# Reshaping a nanobody against a DUF1810 protein

The target is a DUF1810 domain-containing protein from Rhodobacterales, possibly a single domain of it. The binder is a 113-residue nanobody, numbered sequentially rather than by an antibody scheme.

Target sequence: MSKLERFLEAQERDYRHAMQEILAGRKQTHWIWYIFPQLRGNGHSENSIYYGIENLEEARDYLHNPVLELRLLAAMDAMMFHRDRPAAEILGSVDAAKLRSCATLFHLARPEEQMFRTVLKAFFRGAPCPLTVKAVDQFS

Starting design: EVQLVESGGGVVQPGGSLRLSCVASRIDFSLVLFAWYRQTPGNQRDWLATITRSGYTYYADSVKGRFTVSRDNAKNTVYLQMNSLRPEDTALYYCRDSNSLYWGQGTLVTVSS

Here is the predicted structure of the unmutated complex.
């Protein structure tokens, strides 16, 4: 079974509802782990482990899946409607940090894709997640 | 920068229909998401509908089933078809793309008997 199936399965259930909440400007339900995935090790919950991206290669594989790519880019573009407010007002402070980690990871996986850097600039003053950068450097 | 111009507002009786238009310039129209909002005096802008680059649509519960968002990439235009209009739909209506920094002038819709 493909490791990426865990994202496709969760997103088949929740992606549309997660997009609805992002677009309305307020996260109200729990979907962050599989809508904005982050590198494994940044959290300790069962979902943070199960939906954790193992390494940069898996992040690249994620982006090579056309459904996962489209959904991730659309969700980040939807966040851009709110760039005049802190990401924490939309997602809460914990989940805003997960957005930063996610955007950092996928920027490292595909630097030519501008959306991830655009999100970092809009919400995080262009500063990447230091834990994600450190962890990726350990694998390179 | 992108400039979005809303139009098509007017006065209509309850139960009536209007089609709003949003014309974009200076953008690759196919590469952005578009959203409609509305605002009543003294209130924040409310999100109503969004259409993605691939054509998926999302609606606020208050308008689902009555409003339809669509896009015509050849005409650089986003539409909001509003059916079964109610007095509470009276508002100034705005269009915005995901890259916009500014709000336009909007287009006024008045639903009154």
């Amino acid at each position: 079974m493909s490791k990426l199936e865990r994202f496709l399965e969760a997103q088949e259930r929740d992606y549309r509802h997660a997009m609805q909440e992002i677009l309305a400007g307020r996260k109200q339900t729990h979907w962050i782990w599989y809508i904005f995935p982050q590198l494994r090790g940044n959290g300790h919950s069962e979902n943070s482990i199960y939906y954790g991206i193992e390494n940069l290669e898996e992040a690249r594989d994620y982006l090579h899946n056309p459904v996962l790519e489209l959904r991730l880019l659309a969700a980040m573009d939807a966040m851009m409607f709110h760039r005049d407010r802190p990401a924490a007002e939309i997602l809460g402070s914990v989940d805003a940090a997960k957005l930063r980690s996610c955007a950092t990871l996928f920027h490292l996986a595909r630097p030519e894709e501008q959306m991830f850097r655009t999100v970092l600039k809009a919400f995080f003053r262009g500063a990447p997640c230091p834990l994600t950068v450190k962890a990726v450097d350990q694998f390179s | 920068e992108v400039q979005l111009v809303e139009s098509g507002g007017g006065v209509v009786q309850p139960g009536g229909s209007l089609r709003l238009s949003c014309v974009a310039s200076r953008i690759d129209f196919s590469l952005v998401l578009f959203a409609w909002y509305r605002q009543t005096p003294g209130n924040q802008r409310d999100w109503l509908a969004t259409i993605t680059r691939s054509g998926y649509t999302y609606y606020a519960d208050s308008v689902k089933g009555r409003f339809t968002v669509s896009r015509d990439n050849a005409k650089n235009t986003v539409y909001l078809q509003m059916n079964s209009l109610r007095p509470e739909d009276t508002a100034l209506y705005y269009c915005r793309d995901s890259n916009s920094l500014y709000w336009g002038q909007g287009t006024l819709v008045t639903v009154s008997s």

The nanobody sits on a mostly helical surface. On one side, its framework residue Trp47 lies against target Gln20, Leu23 and Ala24. In CDR2, Thr50 touches target Leu23, Tyr58 covers Arg16, Met19 and Leu23, and the backbones of Thr57 and Tyr59 hydrogen-bond to Arg16 and Gln20 respectively. On the other side, binder Leu33 and Ala35 in CDR1 and Ser98 in CDR3 gather around target Phe81, and CDR3 also reaches Arg83 in a target loop.

The structures are computed, and every verdict on binding comes from a prediction about the interface, not a measurement. Each mutant is built on the working design, the best so far, and compared with it. Swaps always refer to binder residues.

## p.Tyr59Phe + p.Leu101Gly

Problem: Tyr59 bonds to target Gln20 through its backbone, and Leu101 in CDR3 rests against target Arg83. What happens when one loses its hydroxyl and the other its whole side chain?

Solution: Computed binding goes up, and this mutant becomes the working design. Phe59 keeps the backbone bond, while Gly101 only grazes Arg83. The contacts do not explain the gain, and neither swap can be credited alone.

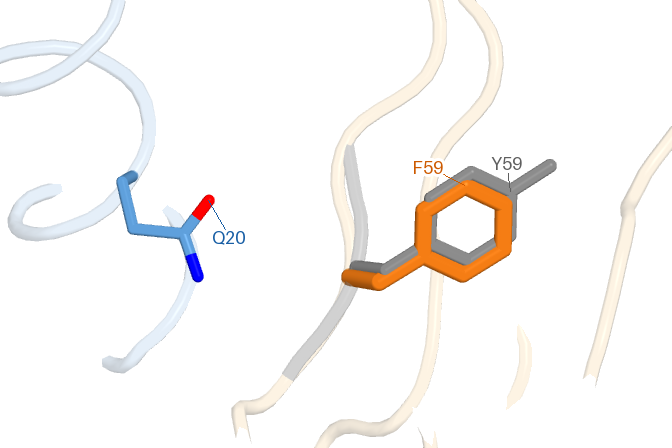
Close-up of p.Tyr59Phe beside target Gln20, with the old side chain gray, the new one orange and target residues blue. In every panel, a dashed line is a polar contact in that particular model; the text goes by what most predictions agree on, which may be fewer bonds.

## p.Leu33Met + p.Ser100Tyr

Problem: Leu33 lies against target Asp77, Ala78 and Phe81, while Ser100 in CDR3 just brushes Arg83. How do a longer chain and an aromatic ring fare?

Solution: The mutant ranks higher, and both swaps are carried forward. Met33 keeps leucine's partners and extends to target Ala74. Tyr100 remains marginal, and binder Ser98 loses some nonpolar contact with Asp77. Flexible methionine plausibly fits the small alanines of this helix better, though the swaps are not tested separately.

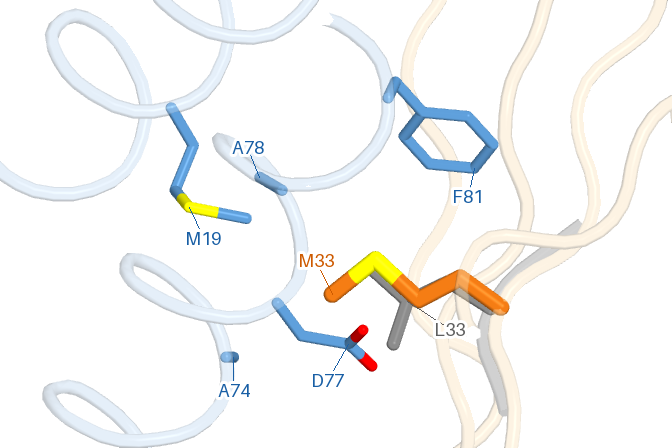
Close-up of p.Leu33Met with target Met19, Ala74, Asp77, Ala78 and Phe81.

## p.Tyr58Phe + p.Tyr100Phe

Problem: Tyr58 covers target Arg16, Met19 and Leu23, and Tyr100 skims Arg83. Do their hydroxyls matter?

Solution: The mutant ranks about level, so the working design stays. Each phenylalanine makes the same contacts as the tyrosine it replaces. At position 58, the ring seems to be the part that suits this largely nonpolar patch.

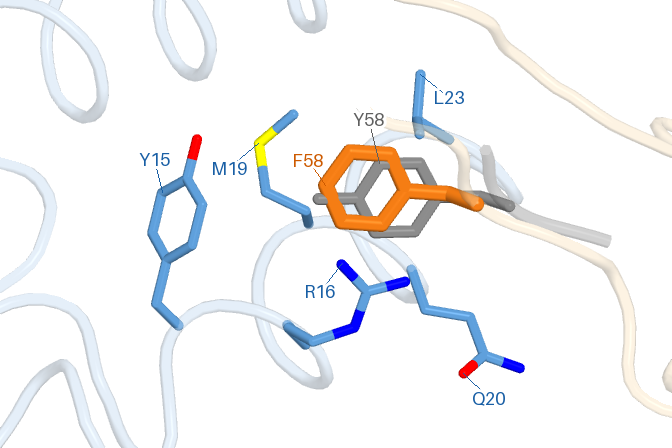
Close-up of p.Tyr58Phe with target Tyr15, Arg16, Met19, Gln20 and Leu23.

## p.Met33Val + p.Thr57Gln

Problem: Met33 spans target Ala74, Asp77, Ala78 and Phe81, and the backbone of Thr57 bonds to Arg16. What follows from shortening the first side chain and lengthening the second?

Solution: The predicted loss is large, and the swaps are dropped. Gln57 keeps the backbone bond, but Val33 reaches only Asp77 and Phe81. Valine is shorter than both leucine and methionine and probably leaves a gap over the alanines, although Gln57 may also contribute.

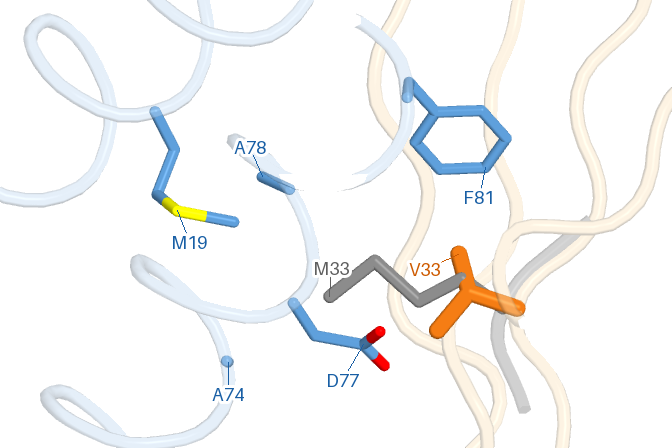
Close-up of p.Met33Val with target Met19, Ala74, Asp77, Ala78 and Phe81.

## p.Arg53Tyr + p.Tyr58Arg

Problem: Arg53 in CDR2 lightly touches target Asp77, and Tyr58 lies over Arg16, Met19 and Leu23. Can the ring and the charge trade places?

Solution: This mutant is far less likely to bind, by the model, and is set aside. It cannot be placed reliably, so its contacts are unknown. Arg58 would put a positive charge beside target Arg16 and over nonpolar residues, while Tyr53 removes one near acidic Asp77. Either could hurt.

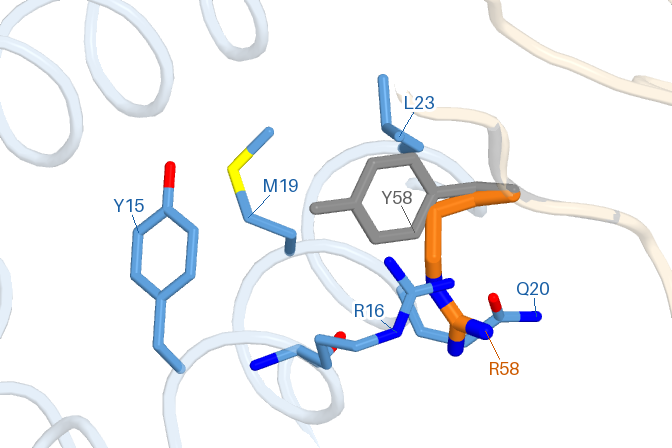
Close-up of p.Tyr58Arg, laid onto the earlier design's pose, with target Tyr15, Arg16, Met19, Gln20 and Leu23.

## p.Ser54Leu + p.Tyr58Phe + p.Ser98Asn + p.Asn99Lys

Problem: In CDR2, Ser54 grazes target Leu70, and Tyr58 covers Arg16, Met19 and Leu23. In CDR3, Ser98 hydrogen-bonds to Asp77 and touches Phe81, and the backbones of Ser98 and Asn99 bond to Arg83. How does changing both loops play out?

Solution: The mutant scores above the working design and replaces it. Asn98 keeps serine's contacts and adds a hydrogen bond to the backbone of Asp77, while Leu54, Phe58 and Lys99 repeat the old contacts. Elsewhere, binder Tyr56 now meets target Leu70 and framework Asp61 bonds to Gln20, while binder Arg96 loses its nonpolar contact with Phe81. Asparagine's amide is a plausible source of the gain, but no swap is isolated.

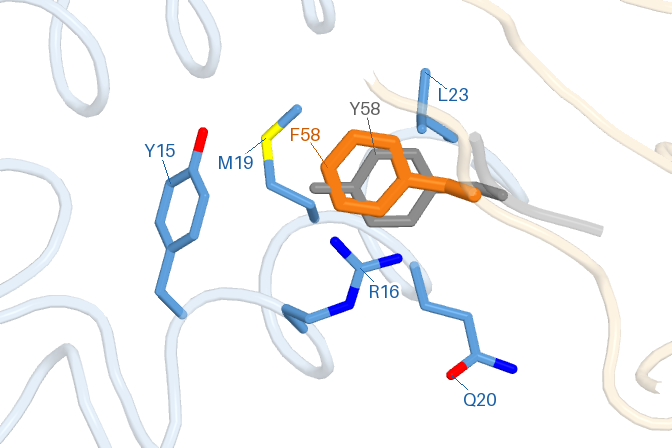
Close-up of p.Tyr58Phe with target Tyr15, Arg16, Met19, Gln20 and Leu23.

## p.Arg96Ile + p.Lys99Glu

Problem: Arg96 in CDR3 bonds to the backbone of target Phe81 and forms a salt bridge with Asp84. The backbone of Lys99 bonds to Arg83. What is the effect of replacing both positive charges?

Solution: Computed binding goes down, and the working design stands. Ile96 leans on Phe81 but makes neither polar contact, while Glu99 keeps the backbone bond. The likely cost is the missing hydrogen-bond donor at 96, a more negative loop near target Asp84, or both.

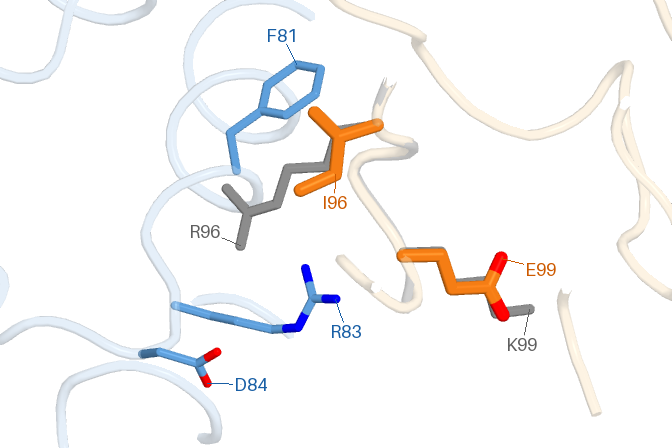
Close-up of p.Arg96Ile + p.Lys99Glu with target Phe81, Arg83 and Asp84.

## p.Tyr56Phe + p.Arg96Lys

Problem: Tyr56 in CDR2 rests on target Leu70, and Arg96 engages Asp84 and the Phe81 backbone. How do close chemical relatives compare?

Solution: Computed binding is essentially unchanged, and neither swap is kept. Phe56 still meets Leu70. Lys96 lacks the salt bridge but bonds to the Phe81 backbone and lies against that residue. This suggests that a positive donor at 96 matters more than the bridge itself.

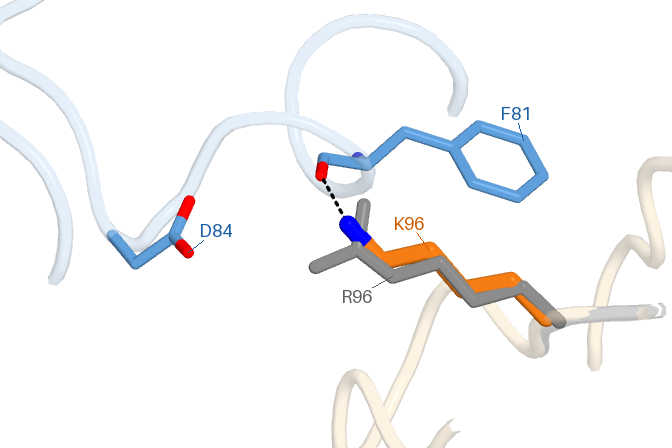
Close-up of p.Arg96Lys with target Phe81 and Asp84.

## p.Phe34Leu + p.Phe58Leu + p.Phe59Tyr + p.Asn98Glu

Problem: Phe34 in CDR1 grazes target Phe81, Phe58 covers Arg16, Met19 and Leu23, and the Phe59 backbone bonds to Gln20. Asn98 engages Asp77, Phe81 and Arg83. What do these replacements do together?

Solution: The mutant ranks far lower and is discarded, with no dependable placement on the target. Glu98 would bring a negative charge up to Asp77, and Leu58 lacks a ring's broad face. Both are suspects, and Leu34 may disturb the nanobody's core. Tyr59 is an unlikely cause, since the starting design has it.

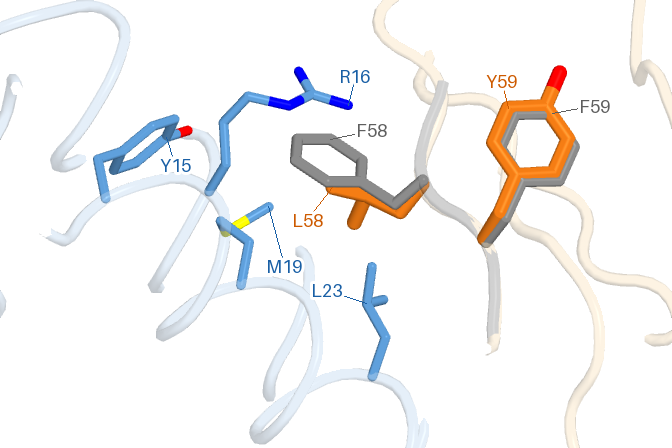
Close-up of p.Phe58Leu + p.Phe59Tyr, laid onto the earlier design's pose, with target Tyr15, Arg16, Met19 and Leu23.

## p.Phe34Trp + p.Asn98Tyr

Problem: Phe34 sits at the margin of target Phe81, while Asn98 touches that ring and bonds to Asp77 and Arg83. How does extra bulk fare here?

Solution: The result is a large predicted loss, so the working design stays. The model settles on no trustworthy arrangement. Tyrosine may be too big for a site that accepts serine and asparagine, and Trp34 could crowd the nanobody's interior.

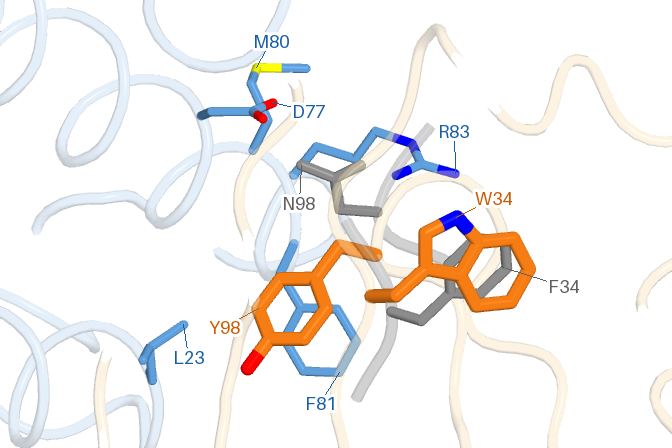
Close-up of p.Phe34Trp + p.Asn98Tyr with target Leu23, Asp77, Met80, Phe81 and Arg83.

## p.Ala35Met + p.Phe58Asp

Problem: Ala35 sits against target Phe81, and Phe58 against Arg16, Met19 and Leu23. What happens with a longer chain at one and an acid at the other?

Solution: This mutant scores far below the working design and is dropped. Its position on the target is uncertain. Aspartate could in principle pair with Arg16, but it would be a poor cover for Met19 and Leu23. Met35 may also take up room that Phe81 needs.

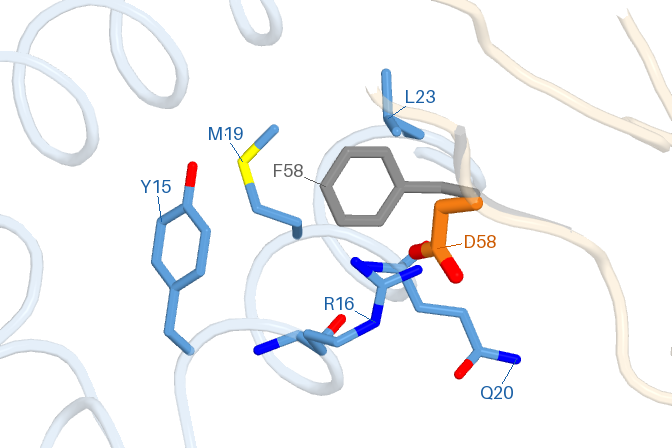
Close-up of p.Phe58Asp, laid onto the earlier design's pose, with target Tyr15, Arg16, Met19, Gln20 and Leu23.

## p.Phe58Asn + p.Tyr100Val

Problem: Phe58 spans target Arg16, Met19 and Leu23, whereas Tyr100 only skims Arg83. How do smaller, uncharged residues do in place of these rings?

Solution: Computed binding goes down sharply, and the swaps are not kept. Asn58 touches only Leu23, and binder Tyr56 loses its contact with target Leu70. Val100 is as peripheral as the tyrosine was, so the missing ring at 58 is the likelier cause.

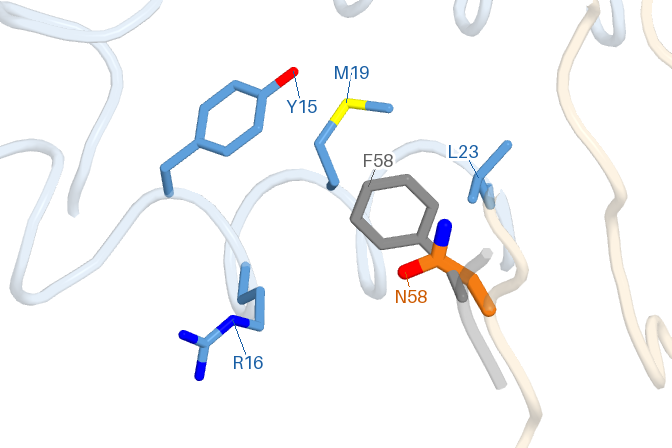
Close-up of p.Phe58Asn with target Tyr15, Arg16, Met19 and Leu23.

## p.Tyr56Ile + p.Phe59Tyr

Problem: Tyr56 lies against target Leu70, and Phe59 bonds to Gln20 through its backbone. What comes of a branched chain at 56 and a restored hydroxyl at 59?

Solution: The mutant is about as likely to bind, by the model, and the working design is retained. Ile56 leaves Leu70 and just brushes target Arg16, while Tyr59 keeps the backbone bond. The Leu70 contact appears dispensable.

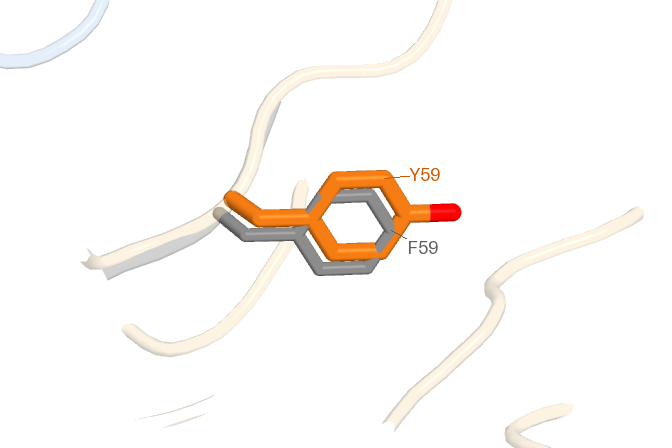
Close-up of p.Phe59Tyr, with no target residue near enough to be drawn.

## p.Tyr56Trp + p.Phe59Ser

Problem: Tyr56 again starts on target Leu70, with the Phe59 backbone bonded to Gln20. What if the first ring grows and the second is removed?

Solution: There is no clear predicted gain or loss, so nothing is carried forward. Trp56 spreads across target Tyr15, Leu70, Arg71 and Ala74, and binder Leu54 settles against Leu70, but binder Arg53 loses its salt bridge with Asp77. These changes may offset one another. Ser59 keeps the Gln20 bond, as expected for a backbone contact.

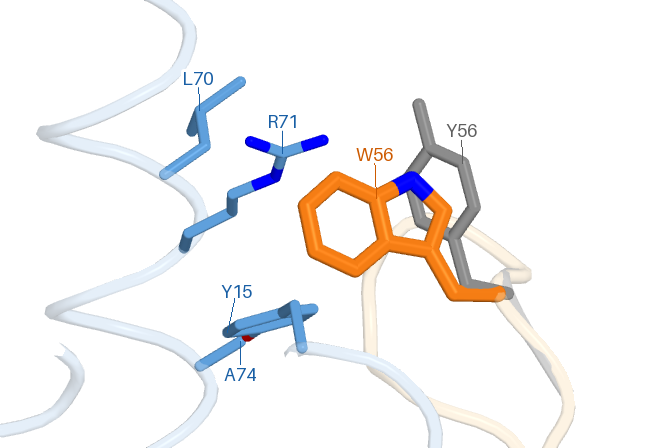
Close-up of p.Tyr56Trp with target Tyr15, Leu70, Arg71 and Ala74.

## p.Met33His + p.Ala35Leu + p.Arg53Asn + p.Asn98Arg

Problem: Met33 covers target Ala74, Asp77, Ala78 and Phe81, and Ala35 also meets Phe81. Arg53 pairs with Asp77, and Asn98 engages Asp77, Phe81 and Arg83. How does this cluster respond to new side chains?

Solution: The mutant ranks much lower and is set aside, with no credible binding arrangement predicted. His33 brings polarity to a mostly nonpolar spot, Leu35 and Arg98 add bulk near Phe81, and Asn53 cannot form a salt bridge. Any of these could be responsible.

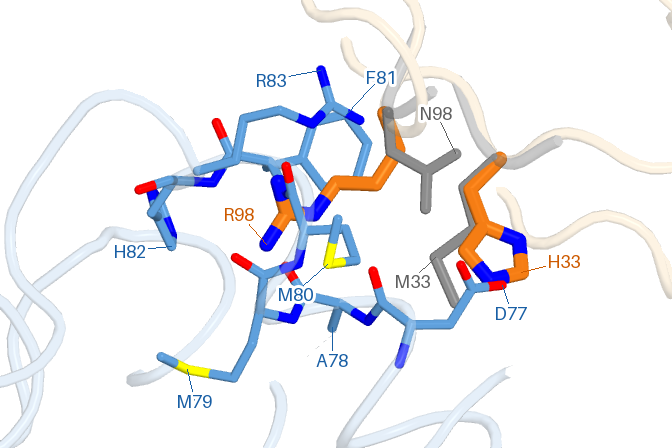
Close-up of p.Met33His + p.Asn98Arg, laid onto the earlier design's pose, with target Asp77, Ala78, Met79, Met80, Phe81, His82 and Arg83.

## The overall best design

The best design carries p.Leu33Met + p.Ser54Leu + p.Tyr58Phe + p.Tyr59Phe + p.Ser98Asn + p.Asn99Lys + p.Ser100Tyr + p.Leu101Gly. It ranks far higher than the start, and its interface is predicted with confidence.

Final sequence: EVQLVESGGGVVQPGGSLRLSCVASRIDFSLVMFAWYRQTPGNQRDWLATITRLGYTFFADSVKGRFTVSRDNAKNTVYLQMNSLRPEDTALYYCRDNKYGYWGQGTLVTVSS

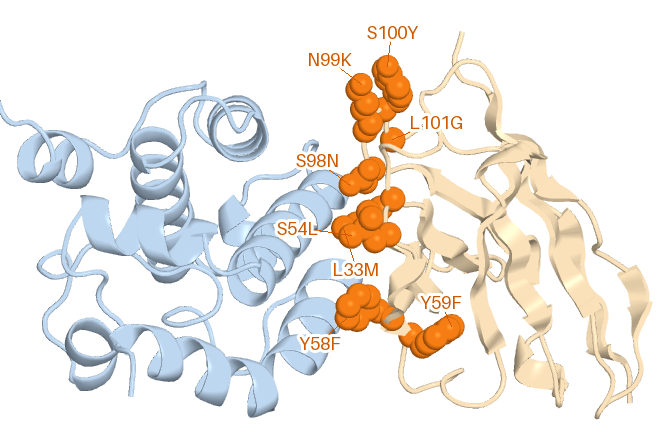
The whole final complex, with the target pale blue, the binder pale orange and side chains that differ from the start shown as orange spheres.

## What this target wants from a binder

The predictions favor covering two helical patches. Over target Arg16, Met19 and Leu23, they favor phenylalanine or tyrosine at binder position 58, supported by Trp47 and Thr50. Around target Ala74, Asp77, Ala78 and Phe81, they favor a long nonpolar chain such as methionine at 33, a small alanine at 35, and a compact, neutral hydrogen-bonding residue such as asparagine at 98. Arginine or lysine at 96 suits the Phe81 backbone near Asp84, and Arg53 supplies a partner for Asp77.

Binder positions 56 and 59 appear tolerant, and 100 stays peripheral. Positions 57, 59 and 99 bond through their backbones, so preserving the local shape is probably important there.

The predictions disfavor losing the ring at 58, a short or polar residue at 33, bulk at 35, a large or charged residue at 98, replacing Phe34, and stripping the positive charges from 96 and 99. Each of these comes from mutants with several swaps, so the individual causes remain inferences.